# An Antibody Fv on the C-Terminal Helix of a PilZ Domain: A Case Study in Molecular Recognition

The target is a PilZ domain-containing protein from an unclassified member of the Acidobacteriota; PilZ domains are best known as receptors for the bacterial messenger cyclic di-GMP. The binder is an antibody Fv, a heavy-chain variable domain (HC) paired with a light-chain variable domain (LC).

Target sequence: MPEPNRRSSERRRVPRIKVDFPVTVNWGRKQYKWRAEEFSEYGILLVAPQKELVGQEISIQLTLEPPDTPLALQGMVVYSIAAGLGVRFKNVSPQQQAILTHYVQERGIGIAKPSSTKGKQPSA

Starting binder, HC then LC: VH: QVQLQQPGAELVKPGASVKLSCKASGYDFTRLSINWVKQRPGQGLEWIGNIFLPVIKIHYNEKFKNKATLTVDTSSSTAYMQLSSLTSDDSAVYYCANIHAKRDYWGQGTLVTVSA VL: DIVMTQAAPSVPVTPGESVSISCRSSKSFVFSDGSILLYWFLQRPGQSPQLLIYRVSNRYSGVPDRFSGSGSGTAFTLRISRVEAEDVGVYYCLQKGSKAYTFGAGTKLELK

Co-folded model of the target and the binder:
Amino acid sequence: MPEPNRRSSERRRVPRIKVDFPVTVNWGRKQYKWRAEEFSEYGILLVAPQKELVGQEISIQLTLEPPDTPLALQGMVVYSIAAGLGVRFKNVSPQQQAILTHYVQERGIGIAKPSSTKGKQPSA
Amino acid sequence: QVQLQQPGAELVKPGASVKLSCKASGYDFTRLSINWVKQRPGQGLEWIGNIFLPVIKIHYNEKFKNKATLTVDTSSSTAYMQLSSLTSDDSAVYYCANIHAKRDYWGQGTLVTVSA
Amino acid sequence: DIVMTQAAPSVPVTPGESVSISCRSSKSFVFSDGSILLYWFLQRPGQSPQLLIYRVSNRYSGVPDRFSGSGSGTAFTLRISRVEAEDVGVYYCLQKGSKAYTFGAGTKLELK
């Protein structure tokens, strides 16, 4: 019945990369101009102070390059830390997935290495 | 097996146009770029332009903007480059290639010879 | 427009020696995410080019570890330790820009 710490049981297999590019966030009628600090196929870390967004759905507009590829993504703000807001993407289309995968594969900086998990991670 | 298939050669007359093909197989054509690269005999590589298939976005080297036209047919997984108003300076091998950190595949090149 | 300069058109080498090949850009091309998309290719005689190094210093899959890349700013180097006969060919650097890519003129590696 008790759930273990989600952070310790999370599967962190998808690469995360360090980035620094502008994003536009919309929440209701409010718009914010923030920067991304981390990025992956599943989510983004935004440099943002708006803790009240945790648990909220937001829209995110950004441009990846090369080539200049605008993306409009939906996400759920899942946590807040000193560095900013962690966002998990939702309802990613196959086209959007292709763009995300292409960019992350090209940029690979800061990716958790598969060899660092050569031993199996704990299983239940 | 990933392949970018190109015809081996094209012989064309000055002033004409030629349309070069690059047929992809063995991967999802719609997820990568196709780049076109020129190499004159005994010379280096020149990037002509590319198409980023996920959004069909096209960029040209300014040098080739009025020489080359890039198109695709996603139903046949084929990229095309049309070269117009051919001169002897256009005689070269033309490669298609992905040029990607994880999926770098090149065609064998098409030798275009412009001769009267 | 970024110009990529490979100052040496050819480099003679004896098998087993180490060699460095240089490439310079006319200006910085660091993307907003902090990455530098500088690539190295080898074209062996009669073959299509093949990728050796991506993003300055990362080896492409299957490339031997005797190939290494380094650099920062506008100056980049490909190093080949213990050169083998199969390493003969022309080496090109490539800058991948936001709207255009640029190759260097190439450096031919020749056995003495």

Binder residues carry the prefix HC or LC and are numbered sequentially along each chain, not by an antibody scheme. Residues without a prefix belong to the target.

The site centers on a helical stretch of the target running from P94 to R107. Beside it lie the E65 to D68 loop, with prolines at P66 and P67, and a second loop around V19. The surface is mixed: A98 and I99 are oily, E65, D68 and E106 are acidic, and R107 is basic. In the starting design HC covers most of the helix, while LC reaches the E65 loop and the helix end at E106 and R107.

No binding was measured here: the structures and the effects described are all output of a structure prediction model.

## 1. HC P54T + LC L37V

This variant changed HC P54, in CDR-H2, to threonine and LC L37, in CDR-L1, to valine. Predicted affinity fell sharply, and the starting design remained the best design so far. HC P54 had made a backbone hydrogen bond to Q95, and LC L37 had packed against P66 and R107. The model did not settle on a trustworthy arrangement for the variant, so its new contacts cannot be read. Valine's smaller side chain may have filled less space beside P66, but the two substitutions cannot be separated.

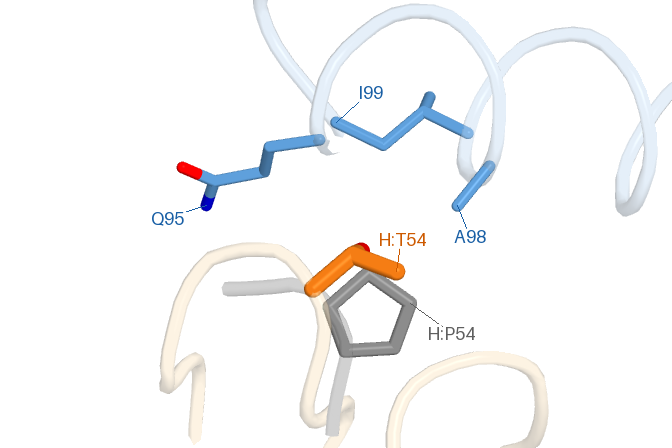
HC P54T near target residues Q95, A98 and I99, with the old side chain in gray, the new one in orange and the target in blue. These views use one predicted model apiece and draw its polar contacts as dashes; the text goes by what most predictions agree on, which may be fewer bonds.

## 2. HC A101Y + LC Y101F

Here HC A101, in CDR-H3, became tyrosine, and LC Y101, in CDR-L3, became phenylalanine. Computed binding went down, so neither substitution was kept. HC A101 had packed on E106 and made a backbone hydrogen bond to it. The tyrosine packed on Q105 and E106 and hydrogen-bonded to Q105, but that backbone bond was gone. LC position 101 had no steady target contact before or after. The whole pose shifted, costing HC P54 its backbone bond to Q95 and HC H100 its packing on Q105. A likely reason is that tyrosine was too bulky for a place that suited alanine.

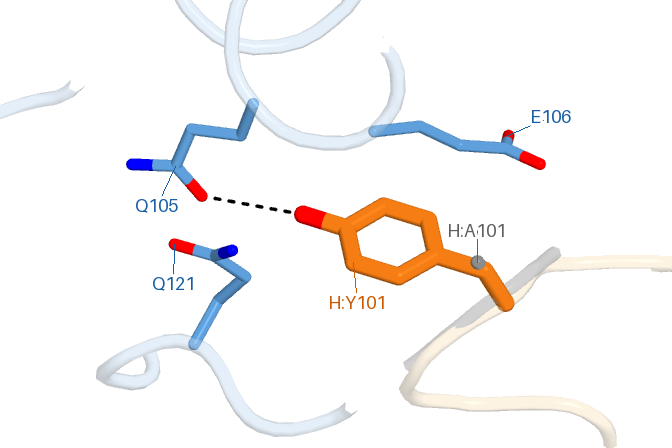
HC A101Y near target residues Q105 and E106, with the old binder laid onto the new pose.

## 3. LC D33H + LC R55N

Both substitutions were in LC: D33 in CDR-L1 to histidine, and R55 in CDR-L2 to asparagine. The predicted effect was negative, and the starting design stood. LC D33 had formed a salt bridge with R107, hydrogen-bonded to Y103 and packed on V19. Histidine kept only packing, on K18, V19 and R107. LC R55 had bonded to the backbone of E106 and R107; asparagine held on to E106 alone. LC S35 also lost its hydrogen bond to R107. The lost negative charge opposite R107 probably mattered, though the shorter residue at LC 55 may have contributed.

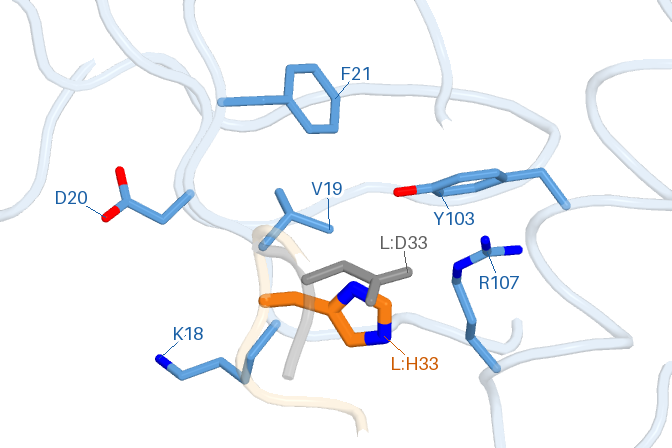
LC D33H near target residues K18, V19, Y103 and R107.

## 4. HC F52L + LC S98D

In this variant HC F52, in CDR-H2, became leucine and LC S98, in CDR-L3, became aspartate. The modelled interaction got weaker, and the pair was dropped. HC F52 had packed on P67 and H102; leucine kept only P67. LC S98 had lightly touched the loop from E65 to D68, and aspartate had no steady contact there. Elsewhere, HC A101 lost its backbone bond to E106 and HC R31 its packing on A98, while LC S32 gained a backbone bond to E65. An added acid near E65 and D68 would be expected to meet repulsion, but the leucine may be equally to blame.

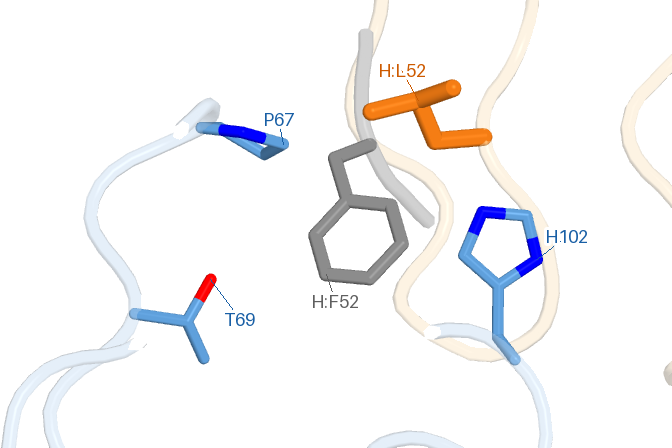
HC F52L near target residues P67, T69 and H102.

## 5. LC S32R

A single substitution put arginine at LC S32, in CDR-L1. Predicted binding was stronger, and this variant became the best design so far. The serine had only grazed D20, F21 and E65. The arginine formed a salt bridge with E65, and the residue's backbone hydrogen-bonded to E65 as well. One contact was given up, the bond from LC R55 to the backbone of E106. The simplest inference is charge pairing: a long basic side chain suits an acidic patch that serine could hardly engage.

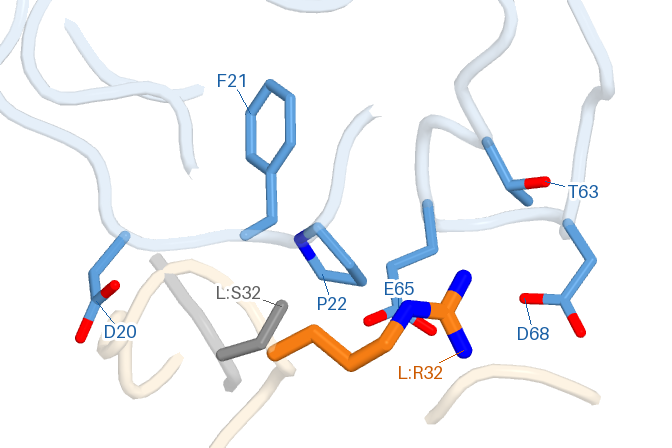
LC S32R near target residues D20, F21 and E65.

## 6. HC K57M + HC H100S + HC K102W

Three HC positions changed together: K57 in CDR-H2 to methionine, and H100 and K102 in CDR-H3 to serine and tryptophan. Computed binding dropped by a large margin, leaving LC S32R in place as the best design so far. Methionine still packed on P67 but lost the lysine's hydrogen bond to the backbone of D68. HC H100 had packed on H102, Q105 and E106 and bonded to the backbone of H102; serine kept one hydrogen bond, to E106. Tryptophan packed on Q105, as lysine had, and also on I111. That extra packing evidently did not make up for the losses, perhaps because serine is too small to replace histidine.

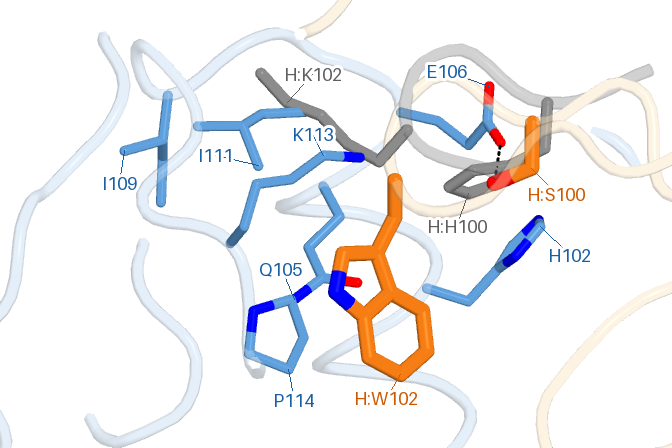
HC H100S and HC K102W near target residues H102, Q105, E106 and I111.

## 7. HC R31Y + HC S33G + HC H100Y

This variant placed tyrosine at HC R31 and glycine at HC S33, both in CDR-H1, and tyrosine at HC H100 in CDR-H3. Predicted affinity fell, and none of the three was adopted. Tyrosine at HC 31 packed on P94, Q95 and A98 but lost the arginine's hydrogen bond to T101. Glycine gave up a slight touch on H102. At HC 100, tyrosine only brushed E106, where histidine had engaged H102, Q105 and E106. The pose moved, and HC F52, P54 and V55 each lost a packing contact with the helix. The larger ring at HC 100 may have fitted poorly, but the contacts do not isolate it.

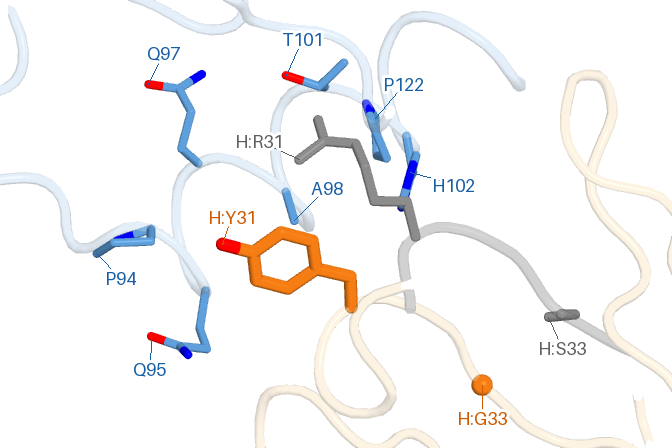
HC R31Y and HC S33G near target residues P94, Q95, A98, T101 and H102.

## 8. HC K102I + LC L37D + LC S98A

Isoleucine replaced HC K102 in CDR-H3, aspartate replaced LC L37 in CDR-L1, and alanine replaced LC S98 in CDR-L3. The modelled interaction became much weaker, so the best design so far was unchanged. Beforehand, HC K102 packed on Q105, LC L37 packed on P66 and R107, and LC S98 made faint contact with the E65 to D68 loop. The model gave no reliable pose for the variant, so what replaced these contacts is unknown. Aspartate in place of an oily residue beside P66 is one plausible cause among three.

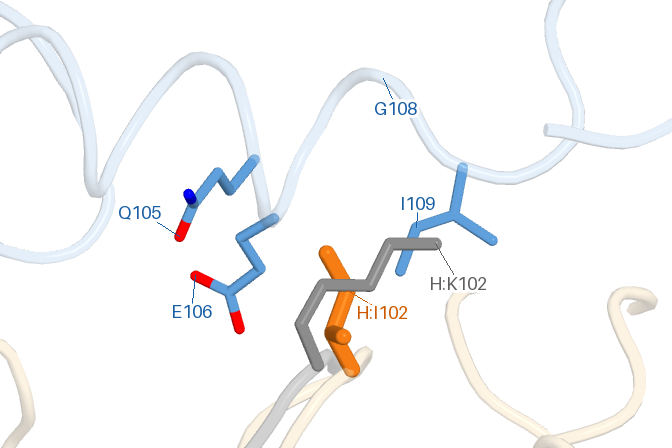
HC K102I near target residues Q105, E106 and I109.

## 9. LC L37R

Arginine alone was tested at LC L37, in CDR-L1. The predicted effect was negative, and leucine stayed. Arginine still packed on P66 and gained a hydrogen bond to the backbone of E65, but it also sat near R107, a like charge. LC R55 was crowded toward R107 as well, and LC S35 lost its hydrogen bond to that residue. In HC, K57 no longer packed on P67, and H100 lost its bond to the backbone of H102. Repulsion between basic groups is the likeliest reason that the new bond brought no predicted benefit.

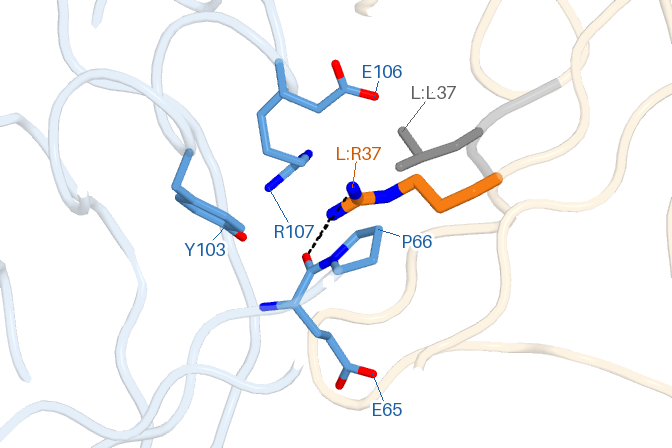
LC L37R near target residues E65, P66 and R107.

## 10. LC Y54N

LC Y54, a framework residue next to CDR-L2, was changed to asparagine. Predicted binding was weaker, and the tyrosine was retained. Its contact had been slight, a touch on E106, and asparagine had no steady contact at all. Around it, LC F31 gained packing on R107 and LC L37 on E106, while HC K57 lost its packing on P67. The smaller side chain may simply fall short of the target, but such modest changes explain the result only in part.

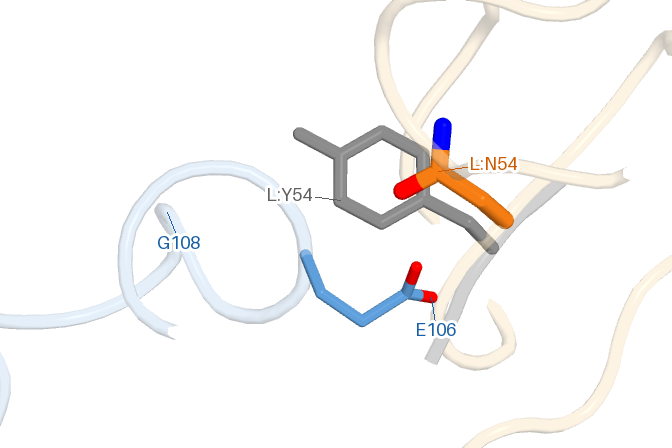
LC Y54N near target residues E106 and G108.

## 11. LC R32F + LC D33T

Two neighbors in CDR-L1 changed: LC R32 to phenylalanine and LC D33 to threonine. Predicted affinity fell steeply, and both original residues were kept. LC R32 had held E65 through a salt bridge and a backbone hydrogen bond. LC D33 had paired with R107, bonded to Y103 and packed on V19 and F21. No dependable pose emerged for the variant, so its contacts cannot be compared. Both substitutions removed a charge that had faced an opposite one, which probably accounts for much of the loss, though not for how it divides between them.

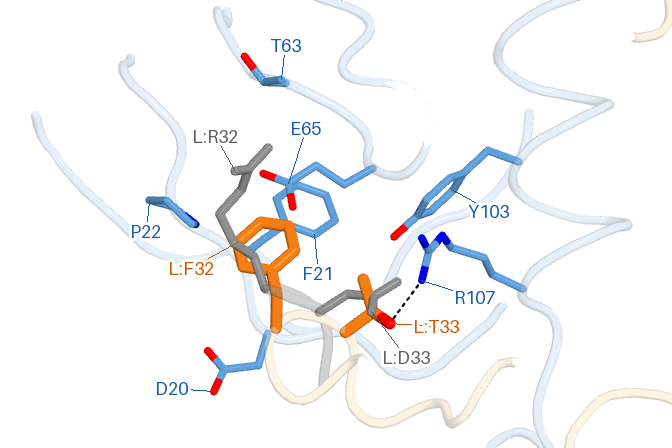
LC R32F and LC D33T near target residues D20, E65, Y103 and R107.

## 12. HC S33L + LC S35T

Leucine was introduced at HC S33 in CDR-H1, and threonine at LC S35 in CDR-L1. Computed binding went up, and the variant became the best design so far. HC S33 had barely met H102; leucine packed on both P67 and H102. LC S35 had hydrogen-bonded to R107, whereas threonine packed on it. HC F52 gained packing on I99, and HC R103 gained a hydrogen bond to Q105. On the other side, HC K57 lost packing on P67 and LC D33 its bond to Y103. Leucine's larger oily surface beside a proline is a reasonable explanation, but threonine may share the credit.

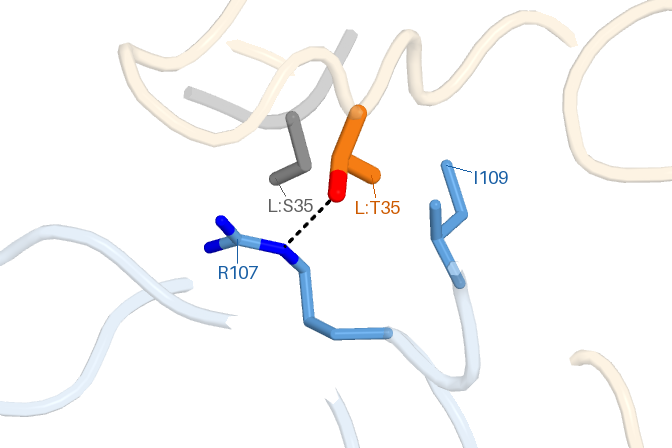
LC S35T near target residues R107 and I109.

## 13. HC K57N + LC F31K + LC K99R

This variant combined asparagine at HC K57 in CDR-H2, lysine at LC F31 in CDR-L1 and arginine at LC K99 in CDR-L3. The modelled interaction got stronger, and all three substitutions were carried forward. Asparagine preserved the hydrogen bond to the backbone of D68. LC F31 had packed on E65 and R107; lysine formed a salt bridge with E65 instead. Arginine kept the salt bridge that LC K99 had made with D68 and added packing on P67. The pose shifted, moving HC L33 and F52 from P67 to P66, and HC H59 gained a hydrogen bond to D68. Better charge pairing with the acidic loop fits the gain, without showing which substitution led it.

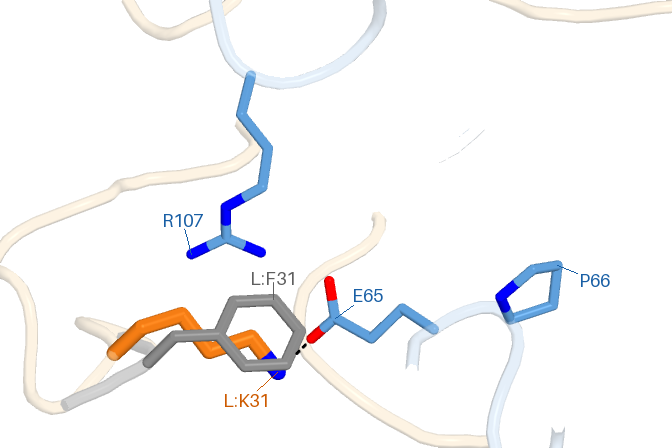
LC F31K near target residues E65, P66 and R107.

## 14. HC N57F + LC R32H

Phenylalanine was placed at HC N57 in CDR-H2, and histidine at LC R32 in CDR-L1. Predicted binding was far weaker, and the best design so far held. Phenylalanine packed on P70 but could not replace asparagine's hydrogen bond to the backbone of D68. LC R32 had by now turned to D20, forming a salt bridge despite the nearby like charge of R35; histidine only packed on D20. The pose shifted again, and HC P54 lost its backbone bond to Q95. Loss of polar and charged pairing is the probable theme, with the two contributions unresolved.

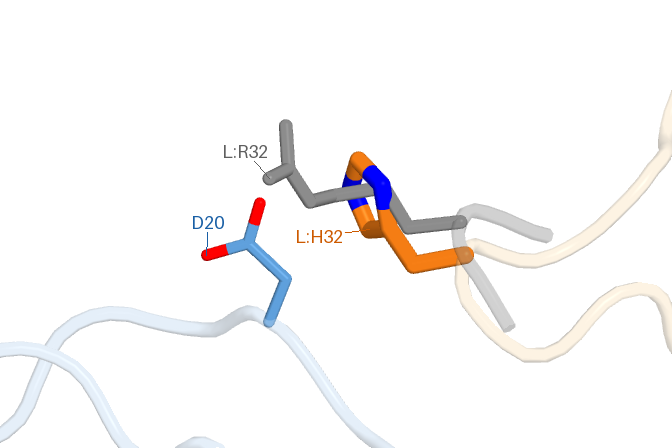
LC R32H near target residue D20, with the old binder laid onto the new pose.

## 15. HC P54Y + HC V55F + HC H100Y

Three aromatic residues entered HC: tyrosine at P54 and phenylalanine at V55, both in CDR-H2, and tyrosine at H100 in CDR-H3. The predicted effect was strongly negative, and nothing was carried forward. HC P54 had bonded through its backbone to Q95 and packed on A98 and I99; tyrosine only packed on Q95. Phenylalanine at HC 55 kept I99 but exchanged T69 for Q95. Tyrosine at HC 100 retained the histidine's contacts and added hydrogen bonds to Q105 and the backbone of E106. Since HC 100 lost nothing visible, the bulk added to CDR-H2 is the likelier problem; HC F52 also lost its packing on P66 and T69.

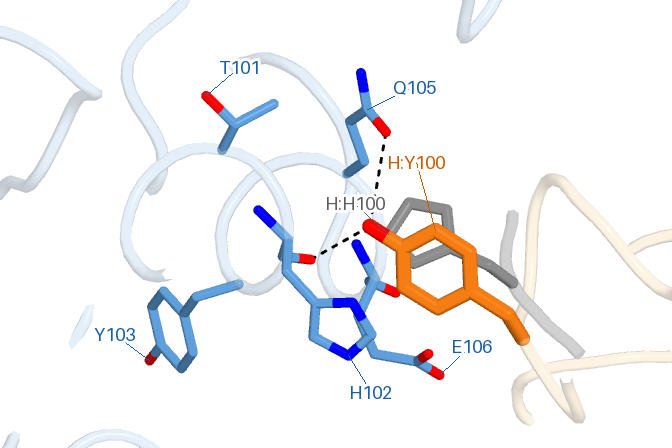
HC H100Y near target residues H102, Q105 and E106.

## 16. HC R31H + HC F52L + HC A101G

The substitutions here were histidine at HC R31 in CDR-H1, leucine at HC F52 in CDR-H2 and glycine at HC A101 in CDR-H3. Computed binding went down greatly, and the best design so far was left as it was. Histidine still packed on A98, and glycine kept the backbone bond to E106 while losing the packing there. The plainest change was at HC 52: phenylalanine had packed on P66, T69, I99 and H102, and leucine barely touched T69. HC P54 also lost its bond to Q95 as the pose shifted. Leucine's smaller, non-aromatic side chain probably covered this surface less well.

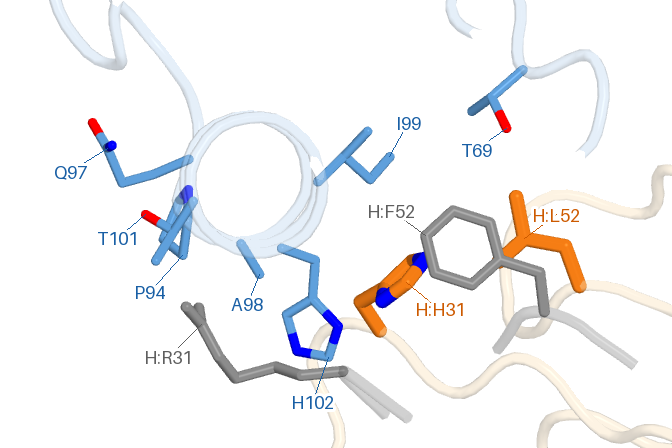
HC R31H and HC F52L near target residues T69, A98, I99 and H102.

## The Final Complex

The overall best is the design from the thirteenth variant, which carries HC S33L and K57N with LC F31K, S32R, S35T and K99R. Its predicted affinity is far above that of the starting design.

Final binder, HC then LC: VH: QVQLQQPGAELVKPGASVKLSCKASGYDFTRLLINWVKQRPGQGLEWIGNIFLPVINIHYNEKFKNKATLTVDTSSSTAYMQLSSLTSDDSAVYYCANIHAKRDYWGQGTLVTVSA VL: DIVMTQAAPSVPVTPGESVSISCRSSKSFVKRDGTILLYWFLQRPGQSPQLLIYRVSNRYSGVPDRFSGSGSGTAFTLRISRVEAEDVGVYYCLQKGSRAYTFGAGTKLELK

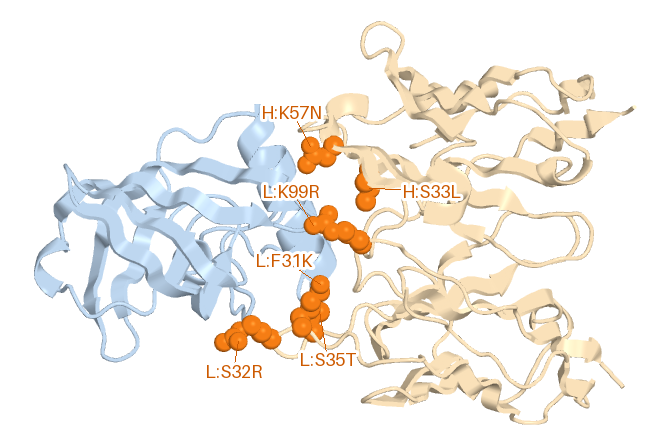
The whole final complex, with the target in pale blue, the binder in pale orange and the side chains that differ from the start as orange spheres.

## What This Target Wants from a Binder

The predictions favor an LC that answers charge with charge. Basic side chains at LC 31, 32 and 99 face the acidic residues E65, D20 and D68, and the arginine at LC 32 is the best supported, having helped when tested alone. An acid at LC 33 suits R107; both variants that removed it did worse, though always with a second substitution. LC 37 is best left as leucine: arginine there, tested alone, weakened predicted binding near R107. LC Y54 also merits keeping, for reasons the contacts only partly show.

On HC, the predictions favor a snug, largely oily surface over the helix and the prolines. Phenylalanine at HC 52 looks valuable, since leucine accompanied a loss both times, and leucine at HC 33 appears to help. HC P54 and the small HC A101 offer backbone bonds to Q95 and E106, and every variant that altered either was predicted to bind less well. At HC 57, a side chain that can hydrogen-bond to the backbone of D68 seems preferable to methionine or phenylalanine. Histidine at HC 100 is the safer choice, although its replacements were never tested alone.

What the predictions advise against is extra bulk in CDR-H2 or at HC 101, basic groups crowding R107, and the loss of charges that already have a partner.